# Reading the binding site of a RimI-like acetylase

A glycine, with no side chain to cover its backbone, sits in a loop at the centre of this site, with aromatic residues and lysines nearby. The target is a ribosomal protein S18 acetylase RimI-like enzyme from Aquimarina, possibly just one domain of it, and the binder is a 79-residue minibinder.

Target sequence: MRKEIIVEANVNDAEEITSLTKISKAFWGYDDEQIKKWEKDLTITKEYIIKNEVYKMTSDDIIKGYYSYIEKEGSVVELDNIFLHPSSIGKGYGSVLMNDFLKKIQESNFEKVRLYAEPKAEKFYIKFGFKTVGKIESSIPNRFLPVMELAIK

Starting binder: EEVDWEDFEDFFDMTVDPDNEEAKADAQELIRILKEAEATLEQANEIIMTFAASLKANGQNISLAEFRKQHPELFAKLR

The predicted pose of the binder on its target:
Amino acid sequence: MRKEIIVEANVNDAEEITSLTKISKAFWGYDDEQIKKWEKDLTITKEYIIKNEVYKMTSDDIIKGYYSYIEKEGSVVELDNIFLHPSSIGKGYGSVLMNDFLKKIQESNFEKVRLYAEPKAEKFYIKFGFKTVGKIESSIPNRFLPVMELAIK
Amino acid sequence: EEVDWEDFEDFFDMTVDPDNEEAKADAQELIRILKEAEATLEQANEIIMTFAASLKANGQNISLAEFRKQHPELFAKLR
């Protein structure tokens, strides 16, 4: 039985990770025209991978999902991305990715995780102890994203 | 490999409009049907993703019953 493996992404993964991000976003309420408008925002560049923490989950050397986080001031880390390829849904991989991320942050000196949730994803994060502490207007006028936080230690 | 049915419930929570009670009920019913039929992970993923794609393509205005009529081959392999 083969198990999934979570390891650091490398810069050569940039195109595969970008494709996965777009495919995942397309299932969660955005049509192809909207995805094209946000091309820059959905592109995970080689530079992004170099500057930030990006972890990929692979099975048979194929990326099935990934997460990324950005270190912020004040002992805060921002969970910037967490995405799963739709063909991998039903295996509990979303929880595997989230628990791997939280374990890494718990082993660090960070005191708080912050994220800006898709409104429909808020329930998923609540399962891991995140609480909504505010909202912020997205790039789409009158569309608000929950600001969610989890205290570490 | 055992199916994580909560993972599919989470998926529909993220993809179905919260105000669309009919689509929400149909998503729950589809999961119930697949559990009762003891669908394999591959069968469940294929059927659920195809229904989700059909919901998106129809502005979430397609019922499970209509979906099943359009895709009899997907359900024919179930117990």
């Amino acid at each position: 039985m083969r198990k999934e493996i979570i390891v650091e992404a490398n810069v050569n993964d940039a195109e595969e990770i970008t494709s996965l991000t777009k495919i995942s976003k397309a299932f969660w309420g955005y049509d192809d025209e909207q995805i094209k408008k946000w091309e820059k925002d959905l592109t995970i560049t080689k530079e992004y991978i170099i500057k930030n923490e990006v972890y990929k989950m692979t099975s048979d050397d194929i990326i099935k999902g990934y997460y990324s986080y950005i270190e912020k001031e004040g002992s805060v880390v921002e969970l910037d991305n967490i995405f799963l390829h739709p063909s991998s849904i039903g295996k509990g991989y979303g929880s595997v990715l989230m628990n791997d991320f939280l374990k890494k942050i718990q082993e660090s000196n960070f005191e708080k995780v912050r994220l800006y949730a898709e409104p429909k994803a808020e329930k998923f994060y609540i399962k891991f102890g995140f609480k909504t502490v505010g909202k912020i207007e997205s790039s789409i006028p009158n569309r608000f994203l929950p600001v969610m936080e989890l205290a570490i230690k | 490999e055992e199916v994580d049915w909560e993972d599919f419930e989470d998926f529909f929570d993220m993809t179905v409009d919260p105000d669309n009670e009919e689509a929400k009920a149909d998503a729950q019913e589809l999961i119930r049907i697949l559990k009762e039929a003891e669908a394999t992970l591959e069968q469940a993923n294929e059927i659920i993703m195809t229904f989700a794609a059909s919901l998106k393509a129809n502005g979430q205005n397609i019922s499970l019953a209509e979906f099943r009529k359009q895709h009899p081959e997907l359900f024919a392999k179930l117990r």

All structures and outcomes here are computed, with each effect judged by comparing predicted interfaces, and nothing is measured. Each mutant is made from the running best, initially the starting binder, and compared with it.

## The aromatic patch

Q: Binder Met14, in helix 1, packs against target Trp28, Ala121 and Phe124. Binder Met49, in helix 3, rests on target Phe27, Pro86 and Ile89. Would Met14Ala/Met49Glu be preferred over the running best?

A: No, the running best is predicted to bind far better. The mutant has no reliable pose. Shrinking one greasy side chain and charging another probably undermines the nonpolar packing, though their shares cannot be separated.

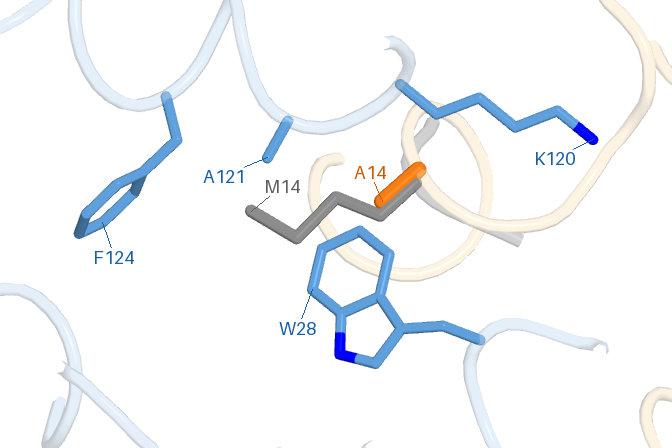
Met14Ala near Trp28, Ala121 and Phe124, with the old side chain gray, the new one orange and target residues blue. These views use one predicted model apiece and draw its polar contacts as dashes; the discussion ignores those that don't recur across predictions.

Q: Does Met14Phe alone, which puts a ring where methionine meets target Trp28, Ala121 and Phe124, hold on more tightly?

A: Seemingly not; its predicted grip stays similar. The ring keeps Ala121 and Phe124 and trades Trp28 for Lys120, apparently an even exchange.

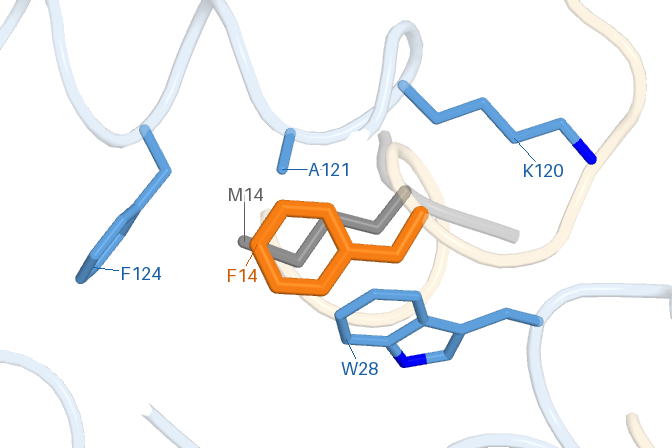
Met14Phe with target Trp28, Lys120, Ala121 and Phe124.

Q: Binder Phe8, in helix 1, lies on target Ile89 and Gly90, while Met14 covers Trp28, Ala121 and Phe124. Could Phe8Tyr/Met14Arg give a tighter hold?

A: No, the modelled hold is looser. Tyr8 keeps the same partners, and Arg14 swaps Phe124 for Lys120. Binder Phe11 also leaves Ile89, and binder Asn45 loses its hydrogen bonds to Pro86 and Ser87. A positive charge beside a lysine may be unwelcome, but the tyrosine could also contribute.

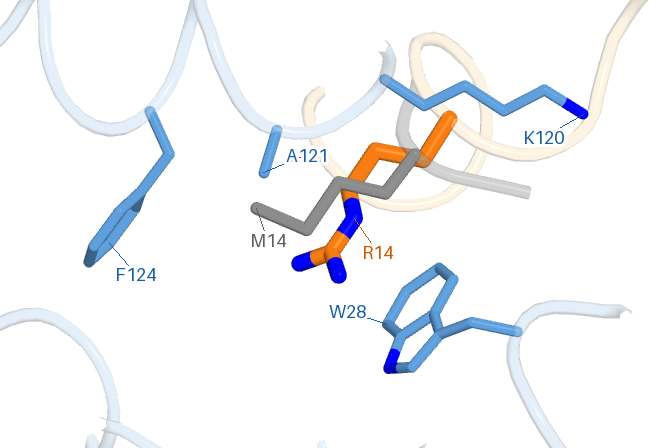
Met14Arg among target Trp28, Lys120, Ala121 and Phe124.

## The glycine-rich loop and its surroundings

Q: Binder Asp7, in helix 1, hydrogen-bonds to the backbone of target Gly90, Lys91 and Gly92. Binder Leu41, in helix 3, leans on Gly90 and Lys91. Would Asp7Asn/Leu41Arg make the binder better?

A: Probably not; it looks far worse, with no dependable placement on the target. The pair removes a negative charge from the loop and adds a positive one near Lys91, and either could be costly.

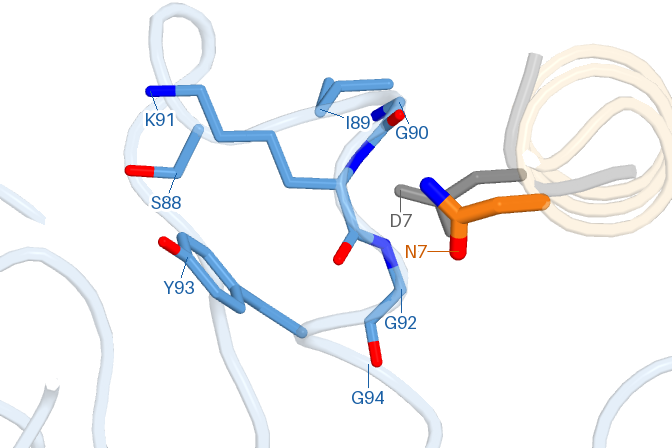
Asp7Asn beside the target loop from Ser88 to Gly94.

Q: Binder Ala52, in helix 3, only grazes target Phe27. Would Ala52Asp be favored over the running best?

A: No, the running best is expected to bind better. Asp52 finds no lasting partner. Binder Glu1 gains a salt bridge to Lys91, but Asn45 and Lys56 lose their hydrogen bonds to target Pro86 and Ala26, respectively. A carboxylate likely sits poorly beside an aromatic face.

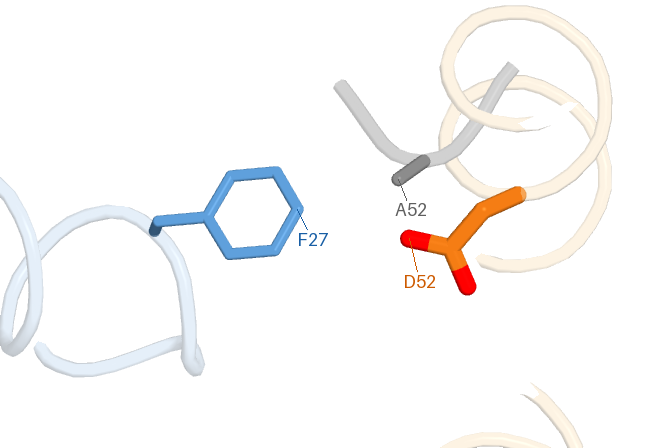
Ala52Asp next to target Phe27.

Q: Binder Glu1, at the chain's tip, has no steady contact, while Asp7 bonds to the target backbone from Gly90 to Gly92. Does Glu1Val/Asp7Glu hold on more tightly?

A: Seemingly yes, the predicted grip tightens, and this becomes the running best. Glu7 extends the hydrogen bonding to Tyr93 and Gly94 and touches Ile89, while Val1 has no regular partner. The extra methylene plausibly carries the carboxylate deeper among the loop's backbone NH groups, although this pair alone cannot establish that.

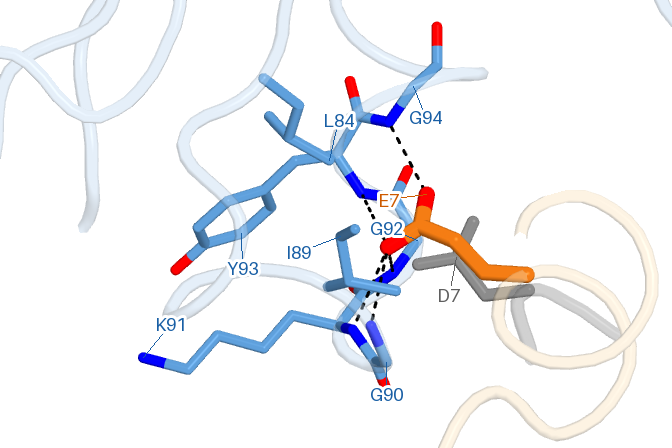
Asp7Glu with target Leu84 and the loop from Ile89 to Gly94.

Q: Binder Glu6, in helix 1, forms a salt bridge with target Lys127. Asn45, in helix 3, hydrogen-bonds to the backbone of Pro86, Ser87 and Ile89. Could Glu6Arg/Asn45Asp give a tighter hold?

A: No, the predicted hold is far looser, and no convincing complex emerges. Arginine would face a like charge, and aspartate cannot donate hydrogen bonds to backbone carbonyls as asparagine can. Either change might be responsible.

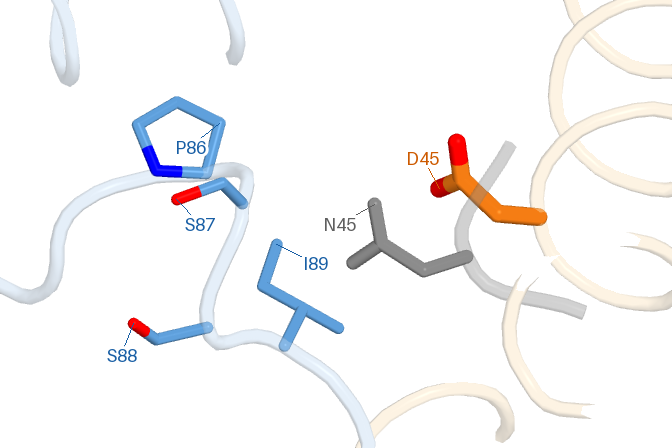
Asn45Asp by target Pro86, Ser87, Ser88 and Ile89.

Q: Binder Asp4, just before helix 1, bonds backbone to backbone with target Gly90 and packs along Gly90 to Gly92. Glu7 bonds to the loop from Gly90 to Gly94. Would Asp4Glu/Glu7Tyr improve the binder?

A: Probably not; it looks much worse, and its pose is uncertain. A bulky, neutral ring seems a poor substitute for a carboxylate held by backbone, though Asp4Glu may add to the loss.

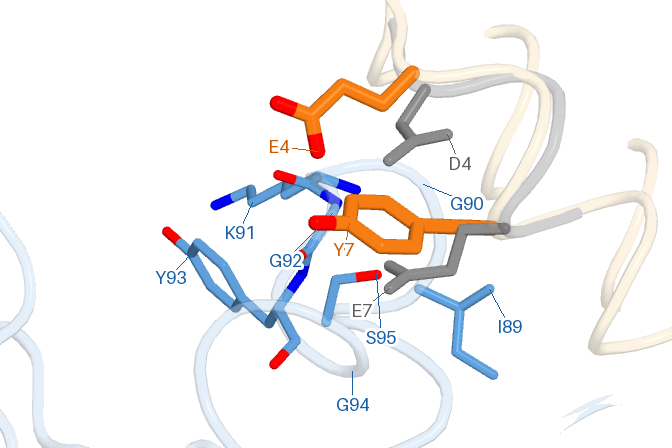
Asp4Glu/Glu7Tyr laid onto the earlier design's pose, with target Ile89 through Ser95.

Q: Binder Leu41 packs against target Gly90 and Lys91. Would Leu41Trp be preferred for engaging the target?

A: Yes, it is predicted to bind better, and the edit is kept. Trp41 spreads onto Ser87 and Ser88 and hydrogen-bonds to the backbone of Ile89, although binder Asn45 gives up its bond to Ser87. The indole offers both a broad face and an NH donor, which probably suits exposed backbone.

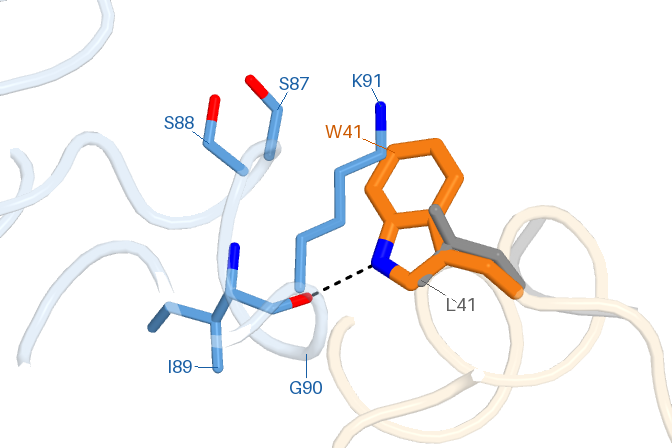
Leu41Trp against target Ser87 through Lys91.

Q: Binder Val1 now touches target Lys91, and Trp41 lies along the loop, bonded to Ile89. Does Val1Ala/Trp41Gln hold on more tightly?

A: Seemingly not; the computed grip is similar, so the running best stands. Ala1 drops away from Lys91. Gln41 still packs on Gly90 and Lys91 and bonds to the backbone of Ser87 and Ile89. Hydrogen bonding may therefore make up for a smaller surface here.

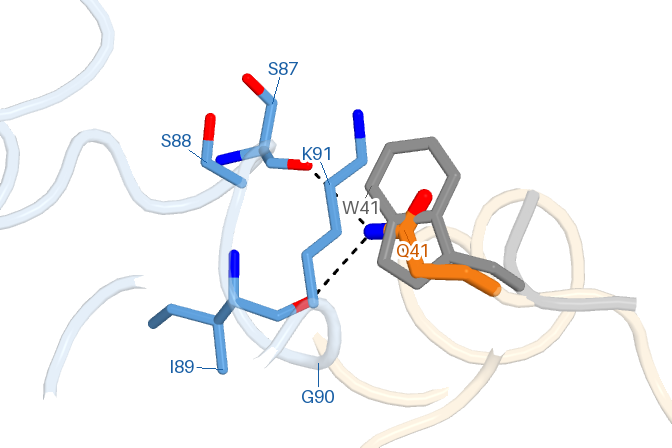
Trp41Gln against target Ser87 through Lys91.

## Where helices 1 and 3 meet the target

Q: Binder Thr15, in helix 1, touches target Phe27 and Trp28. Asn45 now bonds to the backbone of Pro86 and Ile89 and rests on Ser87. Could Thr15Val/Asn45His give a tighter hold?

A: Yes, the modelled hold is tighter, and both edits carry forward. Val15 packs on Phe27, and His45 bonds to the backbone of Pro86 and Ser87. Binder Met14 shifts from Phe124 toward Glu118 and Lys120, and Met49 regains Phe27. Valine may suit the aromatic ring while histidine preserves a donor, but neither can be credited alone.

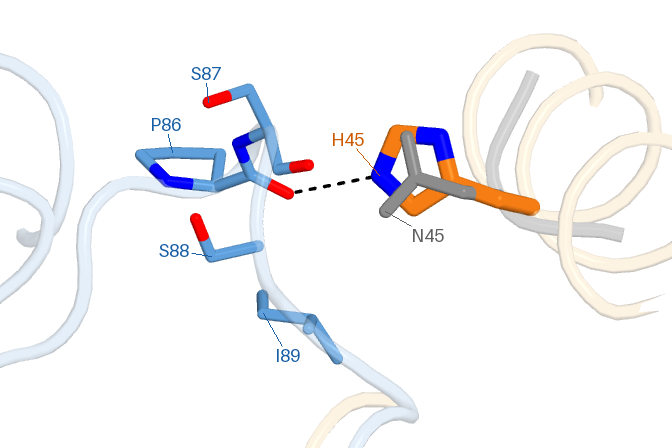
Asn45His by target Pro86, Ser87, Ser88 and Ile89.

Q: Binder Met14 now contacts target Trp28, Glu118, Lys120 and Ala121, while Val16, in the following loop, just brushes Lys120. Would Met14Phe/Val16Ala make the binder better?

A: Probably not; it looks worse. Phe14 loses Glu118 but keeps the other partners, including a backbone hydrogen bond to Lys120, and Ala16 still brushes that lysine. Met14Phe made little difference earlier, so the cost may come from Val16Ala or from the ring's altered surroundings.

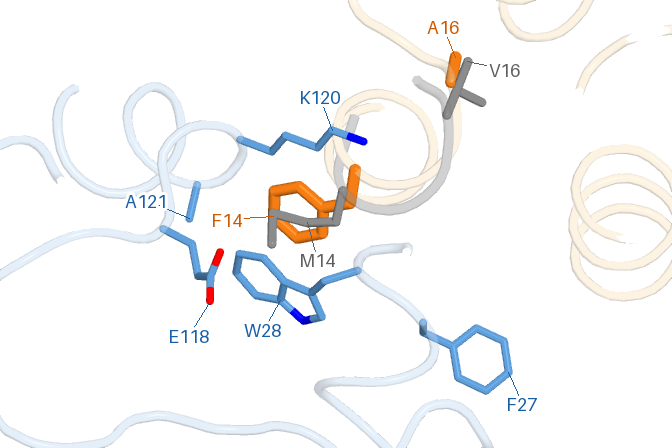
Met14Phe/Val16Ala with target Phe27, Trp28, Glu118, Lys120 and Ala121.

Q: Binder Asp4 lies along target Gly90 to Gly92, and Glu6 packs against Lys127 in a salt bridge. Would Asp4Glu/Glu6Leu be preferred over the running best?

A: No, the running best is predicted to bind far better. Glu4 retains the backbone bond to Gly90, but Leu6 scarcely reaches Lys127. Binder Met14 loses Glu118 and Met49 loses Phe27, although Asp17 picks up a salt bridge to Lys120. The lost charge pair at position 6 is a plausible cause, without clearing Asp4Glu.

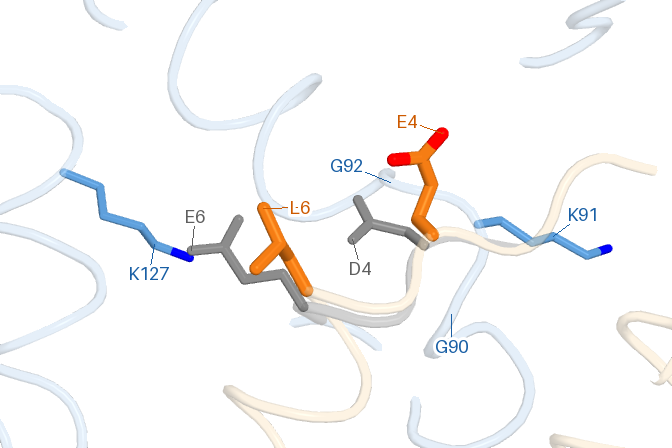
Asp4Glu/Glu6Leu with target Gly90, Lys91, Gly92 and Lys127.

Q: Binder Glu7 bonds to the target backbone from Gly90 to Gly94, and Val15 sits on Phe27. Does Glu7Thr/Val15Leu hold on more tightly?

A: Seemingly not; its predicted grip loosens greatly, leaving no trustworthy pose. Threonine probably lacks the reach and charge for the loop, and leucine might also crowd Phe27.

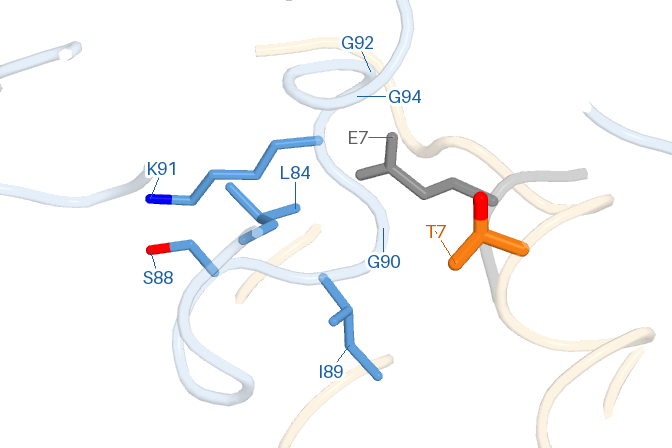
Glu7Thr with target Leu84, Ser88 through Gly92, and Gly94.

Q: Glu7Asp alone shortens the binder side chain that bonds to target Gly90 through Gly94. Could it give a tighter hold?

A: No, the computed hold is far looser. Asp7 still bonds to Gly90, Lys91 and Gly92 but misses Tyr93 and Gly94, and binder Lys56 loses its bond to Ala26. With charge unchanged, this points to reach, and suggests that Asp7Glu drove the earlier gain.

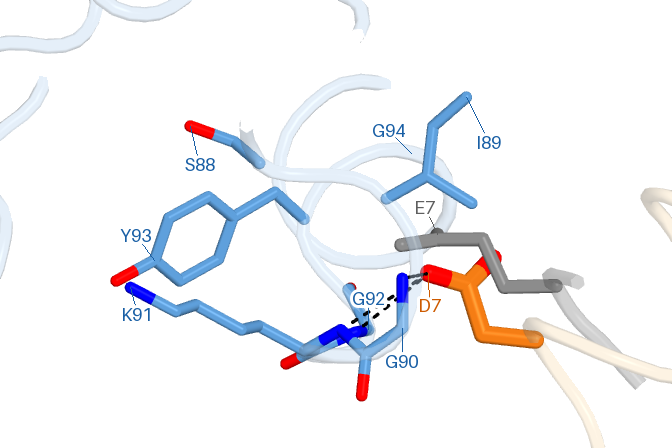
Glu7Asp beside the target loop from Ser88 to Gly94.

Q: Binder Glu7 reaches into the target's Gly90 loop, and Asp13, further along helix 1, forms a salt bridge with Lys123. Would Glu7Trp/Asp13Ser make the binder better?

A: Probably not; it looks far worse and cannot be placed with confidence. Tryptophan is unlikely to fit where the carboxylate sits, and serine gives up a charge pair, so both are suspect.

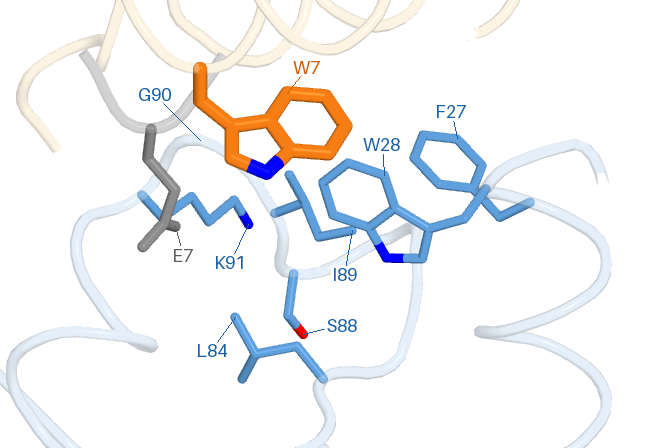
Glu7Trp with target Phe27, Trp28, Leu84 and Ser88 through Lys91.

Q: Binder Ala52 now packs against target Phe27. Would Ala52Val be favored over the running best?

A: No; neither is predicted to bind better, and alanine stays. Val52 makes only glancing contact with Phe27, so its extra bulk seems to add little.

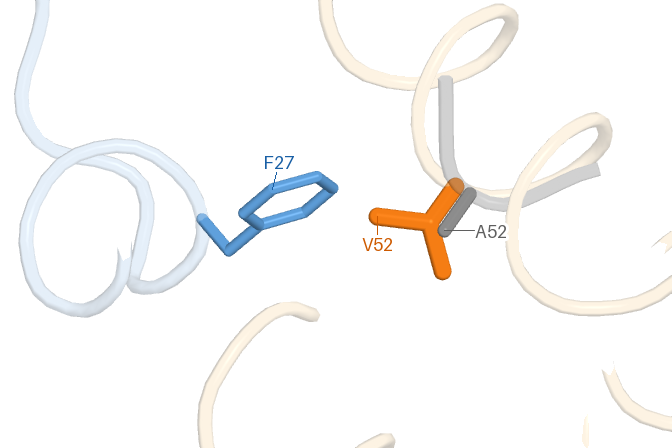
Ala52Val next to target Phe27.

## What the target wants from a binder

The best design carries Glu1Val/Asp7Glu/Thr15Val/Leu41Trp/Asn45His. It has a confidently modelled interface and is predicted to bind far better than the starting binder.

Its sequence: VEVDWEEFEDFFDMVVDPDNEEAKADAQELIRILKEAEATWEQAHEIIMTFAASLKANGQNISLAEFRKQHPELFAKLR

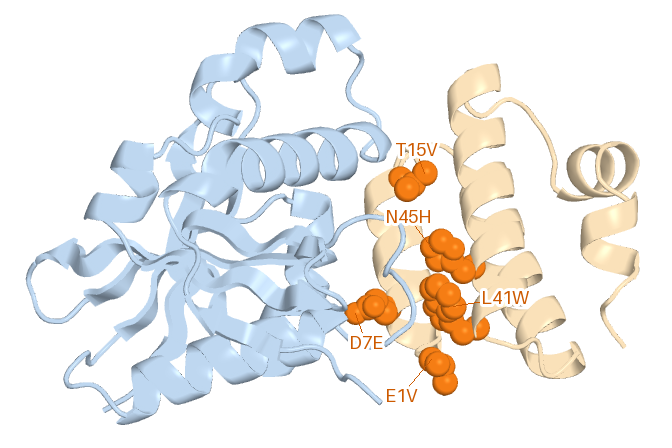
The whole final complex, with the target pale blue, the binder pale orange and side chains that differ from the start as orange spheres.

The predictions most clearly favor glutamate at binder position 7, long enough to engage the target backbone from Gly90 to Gly94. Aspartate falls short, and every mutant with an uncharged residue there fares far worse, though each carries a second edit. Along the same loop, they favor side chains that can donate hydrogen bonds: tryptophan at 41, with glutamine apparently comparable, and histidine at 45, which arrived together with Val15.

Around target Phe27, Trp28 and Ile89, the favored binder surface is nonpolar: Phe8, Phe11, Met14, Val15, Met49 and a small residue at 52. Binder Glu6 and Asp10 pair with target Lys127, and Asp13 with Lys123, while Asp4 and Lys56 bond to the backbone of Gly90 and Ala26. Several of these roles rest on modelled contacts or paired edits alone.

The predictions argue against shortening Glu7 or placing an acid at 52. More tentatively, they disfavor charging positions 14, 45 or 49, putting arginine at 41, and removing the acids that face the target's lysines.